Interviewer: The target is the gliding motility regulatory protein FrzE from Myxococcus xanthus: DISNEVREQLDRVESDLHMLRDDAFRFVRRNDDGINTLHGNLAKMADHVAEARLVPLSTVFDAFPRAVREMSRTQGKEVDLVIENADIGVDRSMLGDVRDALVHLLRNSVDHGVESPDTRQQLGKPLNGRIRIRVRVDGDMLHIEVEDDGRGIDPERLRQAAISKRLINAVQAAALSEREAIELIFRPGFSTRDQVSELSGRGVGMDVVKRKVETLGGSVGVSSRIGRGSTITLRLPQSL

The starting nanobody, numbered sequentially like the target, is: QVQLVESGGGLVQPGGSLRLSCAASGRTFSFHDMNWVRQPPGKGLEWVSGINYTGSYTVYADSVEGRFTIIRDNDKKMVYLQMTSLKTEDTAVYYCAKDLSTHTYDTGSFDSEGQGTQVTVSS

Designer: All structures and binding outcomes here are computed, not measured.

Interviewer: Would the nanobody edit D106→Q improve on the starting design?

Designer: No, it's a predicted setback. D106 only grazes the target's H112 and R157, and the variant can't be placed reliably. Losing a negative charge near that arginine may be the cost.

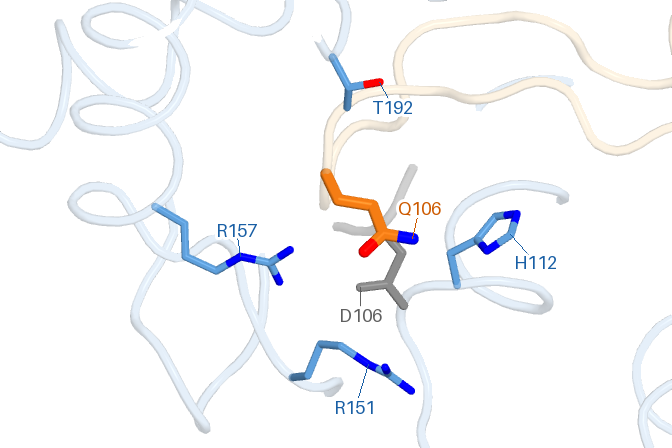
D106→Q, with the old side chain gray, the new one orange, and target residues H112, R151, R157 and T192 blue. Only one of the repeated predictions is pictured each time, with dashes for its possible hydrogen bonds; the text goes by what most predictions agree on, which may be fewer bonds.

Interviewer: Should N52→G count as a gain-of-binding variant?

Designer: No, it's predicted to be neutral. N52 hydrogen-bonds to the target's D100. Glycine has no side chain to do that, so the bond may be dispensable, though the variant's pose is uncertain.

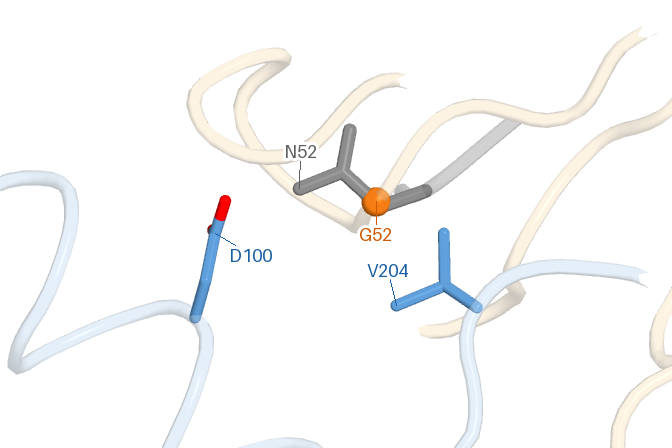
N52→G beside target residues D100 and V204.

Interviewer: If the binder carried Y53→F, would binding get stronger?

Designer: No, it's expected to weaken. Y53 lies against the target's helical R99, D100 and V103, hydrogen-bonding to R99 and D100. Phenylalanine lacks the hydroxyl, a plausible cause, but there's no dependable pose to confirm it.

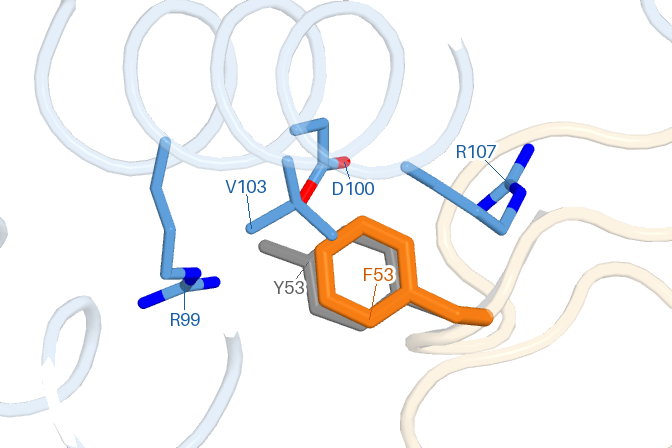
Y53→F with target residues R99, D100, V103 and R107.

Interviewer: Would swapping the incumbent, still our starting design, for N52→S be an improvement?

Designer: Yes, a predicted improvement, and it becomes the incumbent. Serine keeps the hydrogen bond to target D100 and nestles against D100 and V204. The pose shifts: binder Y53 loses its bonds to target R99 and D100, while binder T54 engages both. The shorter side chain may let this loop settle closer.

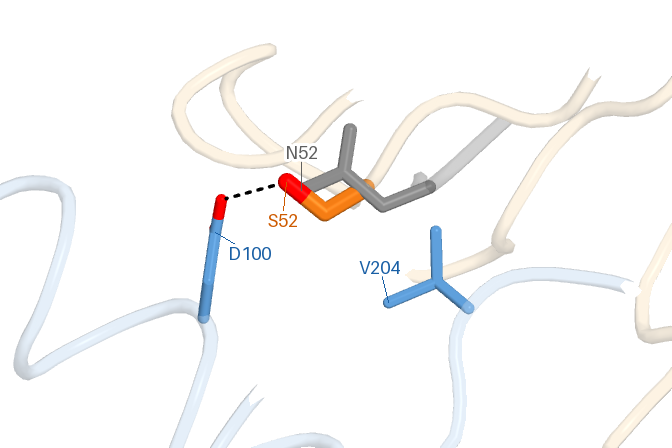
N52→S with target residues D100 and V204.

Interviewer: Does Y105→K gain binding?

Designer: No, the computed loss is large. In the incumbent, Y105 rests on target H112 and makes a backbone hydrogen bond to target T192. No trustworthy pose emerges with lysine; a flexible, charged chain probably substitutes poorly for the ring.

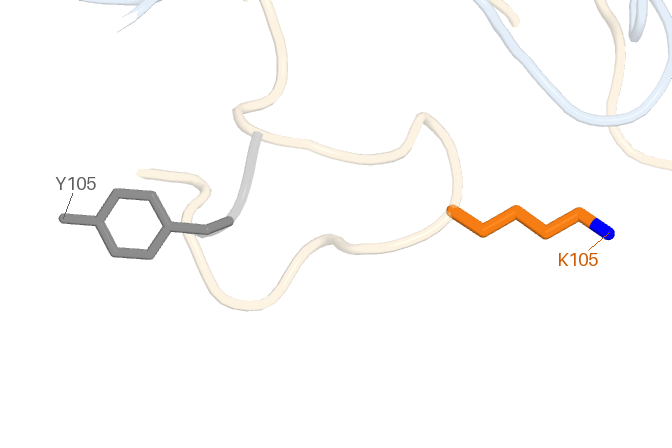
Y105→K, with the old binder laid onto the new pose.

Interviewer: Would D33→W together with S52→H strengthen binding?

Designer: No, predicted binding weakens sharply. D33 hydrogen-bonds to target H104, and S52 fits against target D100 and V204. Larger rings might crowd these spots, but the new arrangement is unclear, and neither edit can be blamed alone.

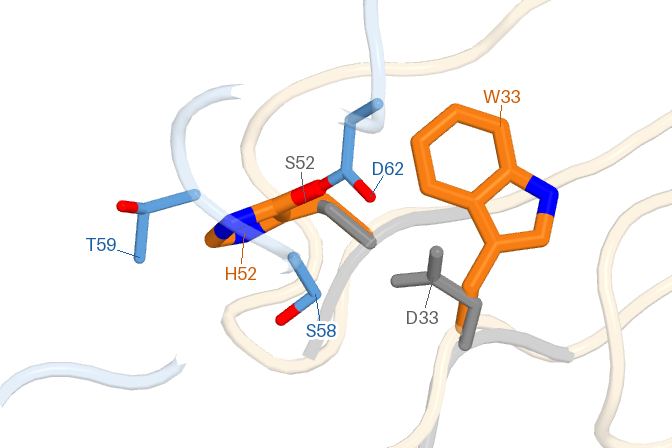
S52→H and D33→W, with the old binder laid onto the new pose and target residues S58, T59 and D62 drawn.

Interviewer: Would a variant with F31→V and D33→M improve on the incumbent?

Designer: No, it's modelled as a setback. F31 touches target A67 and has a backbone hydrogen bond to target R107. Valine offers less surface, and methionine can't reproduce D33's bond to target H104. Either could matter, and no reliable structure settles it.

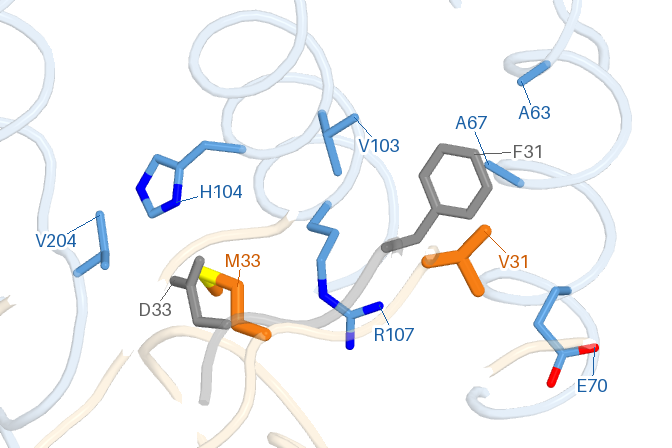
F31→V and D33→M amid target residues including A67, V103, H104 and R107.

Interviewer: Is D33→E with T104→Y a gain-of-binding variant?

Designer: Yes, it gains predicted binding, and both edits join S52 in the incumbent. Position 33 trades its bond to target H104 for one to the backbone of target V204, and lies against the G203–V204 loop. T104 merely brushes target T192, whereas Y104 sits among the target's N108, I153, I185, M206 and I232. Filling that largely hydrophobic patch and reaching farther with glutamate could both help, so the credit goes to the pair.

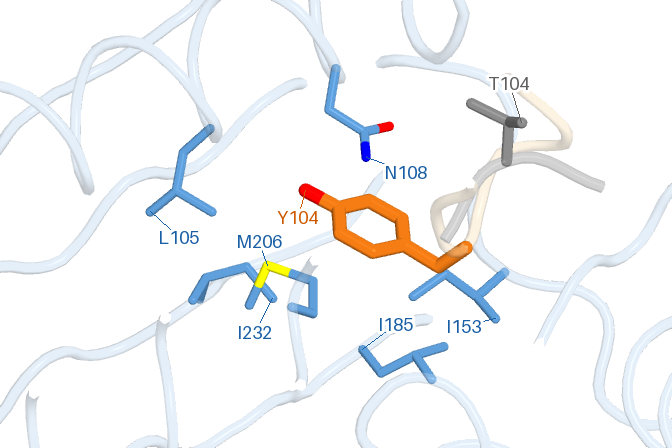
T104→Y, with the old binder laid onto the new pose, among target residues L105, N108, I153, I185, M206 and I232.

Interviewer: With F31→M, would binding get stronger?

Designer: No, it's expected to stay about the same, so F31 stays. Methionine keeps the contacts with target A67 and V103 and the backbone bond to R107, but loses target M71. New contacts elsewhere, such as binder T107 with target T192, may compensate.

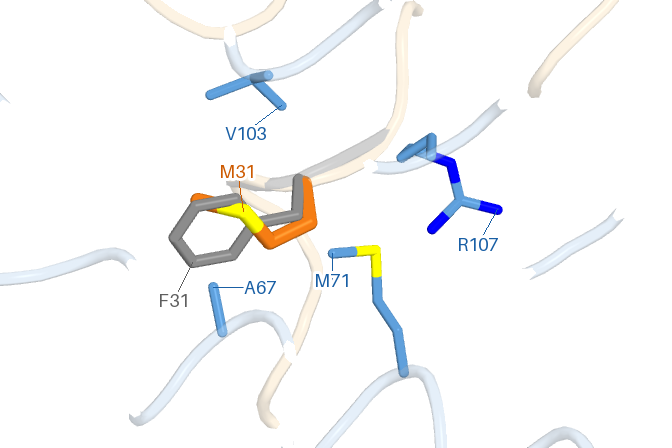
F31→M with target residues A67, M71, V103 and R107.

Interviewer: Would trading the incumbent for Y57→H plus Y104→T help?

Designer: No, that's a large predicted setback. Y57 spans the target's D97, D100, V204, V208, V209 and K212 and bonds to D97's backbone; histidine retains only V208 and K212. Threonine leaves the hydrophobic patch and just skims target R107, D111 and H112, and the pose shifts. Both smaller side chains lose packing, but their effects can't be separated.

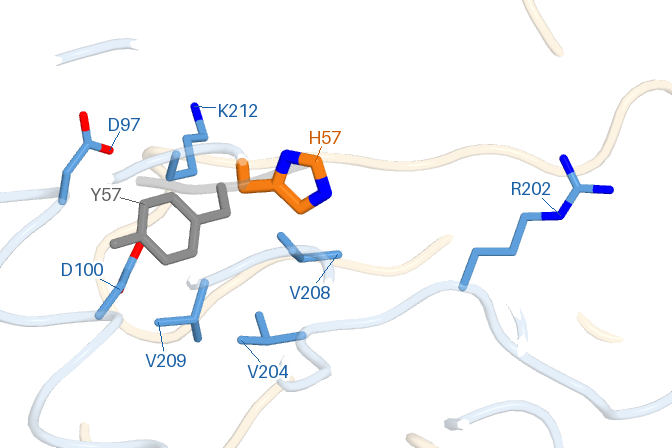
Y57→H with target residues including D97, D100, V208 and K212.

Interviewer: Should R27→H be considered a gain in binding?

Designer: No, computed binding is neutral, and R27 stays. Arginine forms a salt bridge with target E70 but also sits near the target's positive R73. Histidine makes no lasting contact, so perhaps attraction and repulsion disappear together.

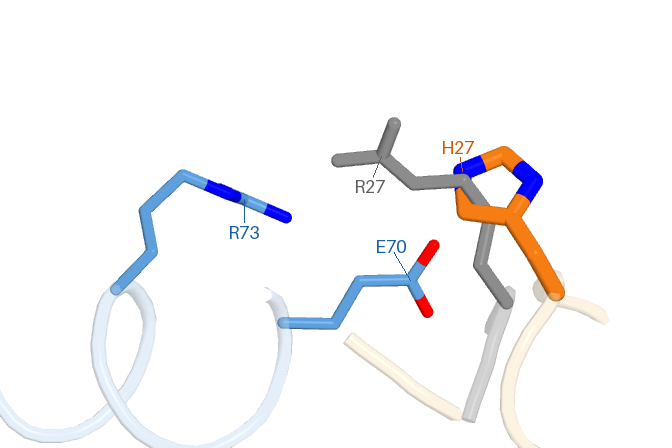
R27→H with target residues E70 and R73.

Interviewer: Would F31→Y make the binder hold more tightly?

Designer: No, the prediction is essentially unchanged, and the incumbent stands. Tyrosine keeps target A67, M71 and the backbone bond to R107, while exchanging target V103 for E70. That looks like an even trade.

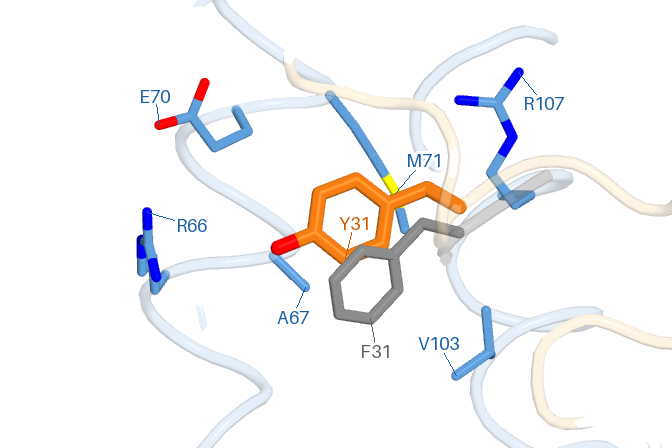
F31→Y with target residues including A67, E70, M71 and V103.

Interviewer: Would replacing the incumbent with F31→W improve it?

Designer: Yes, it's a predicted improvement, and W31 is carried forward. Tryptophan preserves phenylalanine's contacts and adds the target's A63 and R99. Its broader ring system seems to cover more of this helical surface, whereas methionine and tyrosine each give up part of the old footprint.

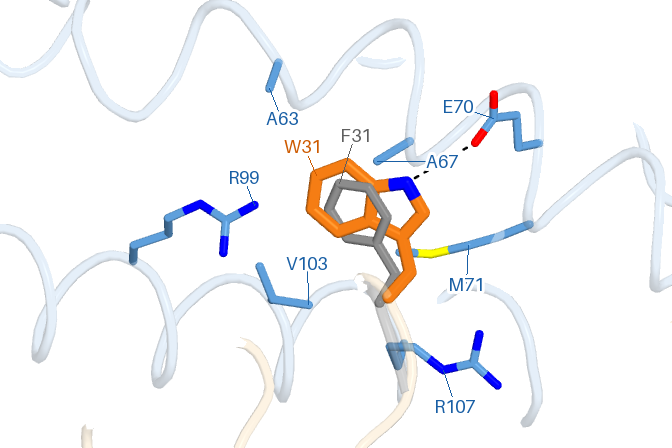
F31→W with target residues including A63, A67, M71, R99 and V103.

Interviewer: Does Y57→N with D99→Y gain binding?

Designer: No, modelled binding falls steeply. Asparagine hydrogen-bonds to target D97 and D100 but gives up tyrosine's broad packing. Binder D99 forms a salt bridge with target R107, while Y99 only brushes the target's H104, G201, R202 and G205. The pose also moves, and either edit could be responsible.

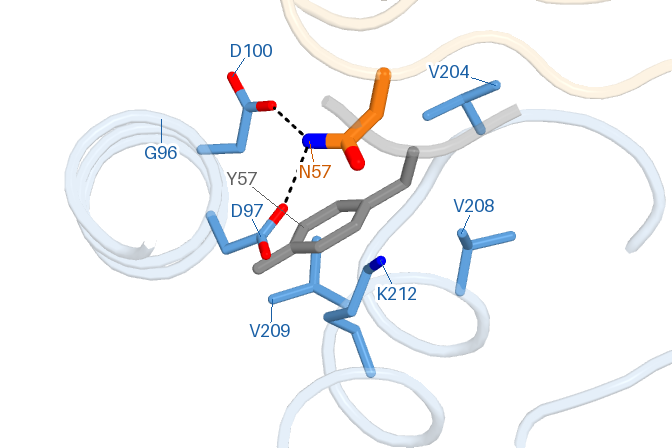
Y57→N with target residues including D97, D100, V204, V208 and K212.

Interviewer: Which design ranks best overall?

Designer: The one carrying F31→W, D33→E, N52→S and T104→Y. Its predicted binding is far better than the start's, with moderate confidence in the interface: QVQLVESGGGLVQPGGSLRLSCAASGRTFSWHEMNWVRQPPGKGLEWVSGISYTGSYTVYADSVEGRFTIIRDNDKKMVYLQMTSLKTEDTAVYYCAKDLSTHYYDTGSFDSEGQGTQVTVSS

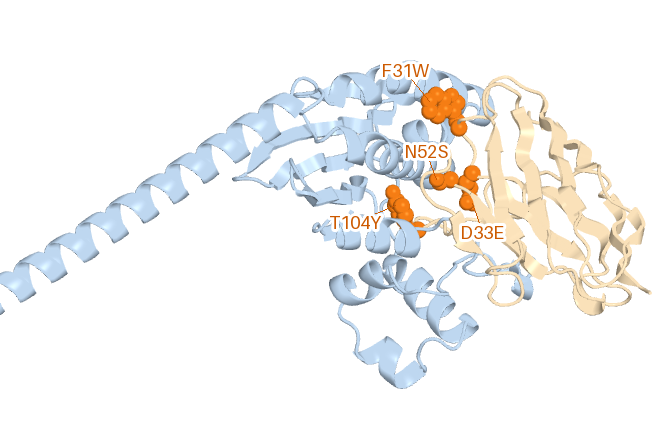
The whole final complex, target pale blue and binder pale orange, with side chains that differ from the start as orange spheres.

Interviewer: What does this target want from a binder?

Designer: The predictions favor large aromatics on its nonpolar surfaces: binder W31 across target A67, M71 and V103, binder Y57 along target V204, V208 and V209, and binder Y104 against target I153, I185 and M206. Binder Y105 adds both ring and hydroxyl, lying on target H112 and, in the final model, hydrogen-bonding to target D148 and S230.

Around those, they favor a small polar serine at binder position 52, facing target D100, and well-placed binder acids: E33 at the target's V204 backbone, and D99 and D106 paired with the target's R107 and R157. Binder R27 appears replaceable.

They disfavor lysine at 105, glutamine at 106 and, in the starting pose, phenylalanine at 53. Shrinking 57 or 104, or putting rings at 33, 52 or 99, also looks unfavorable, though that evidence comes only from paired edits.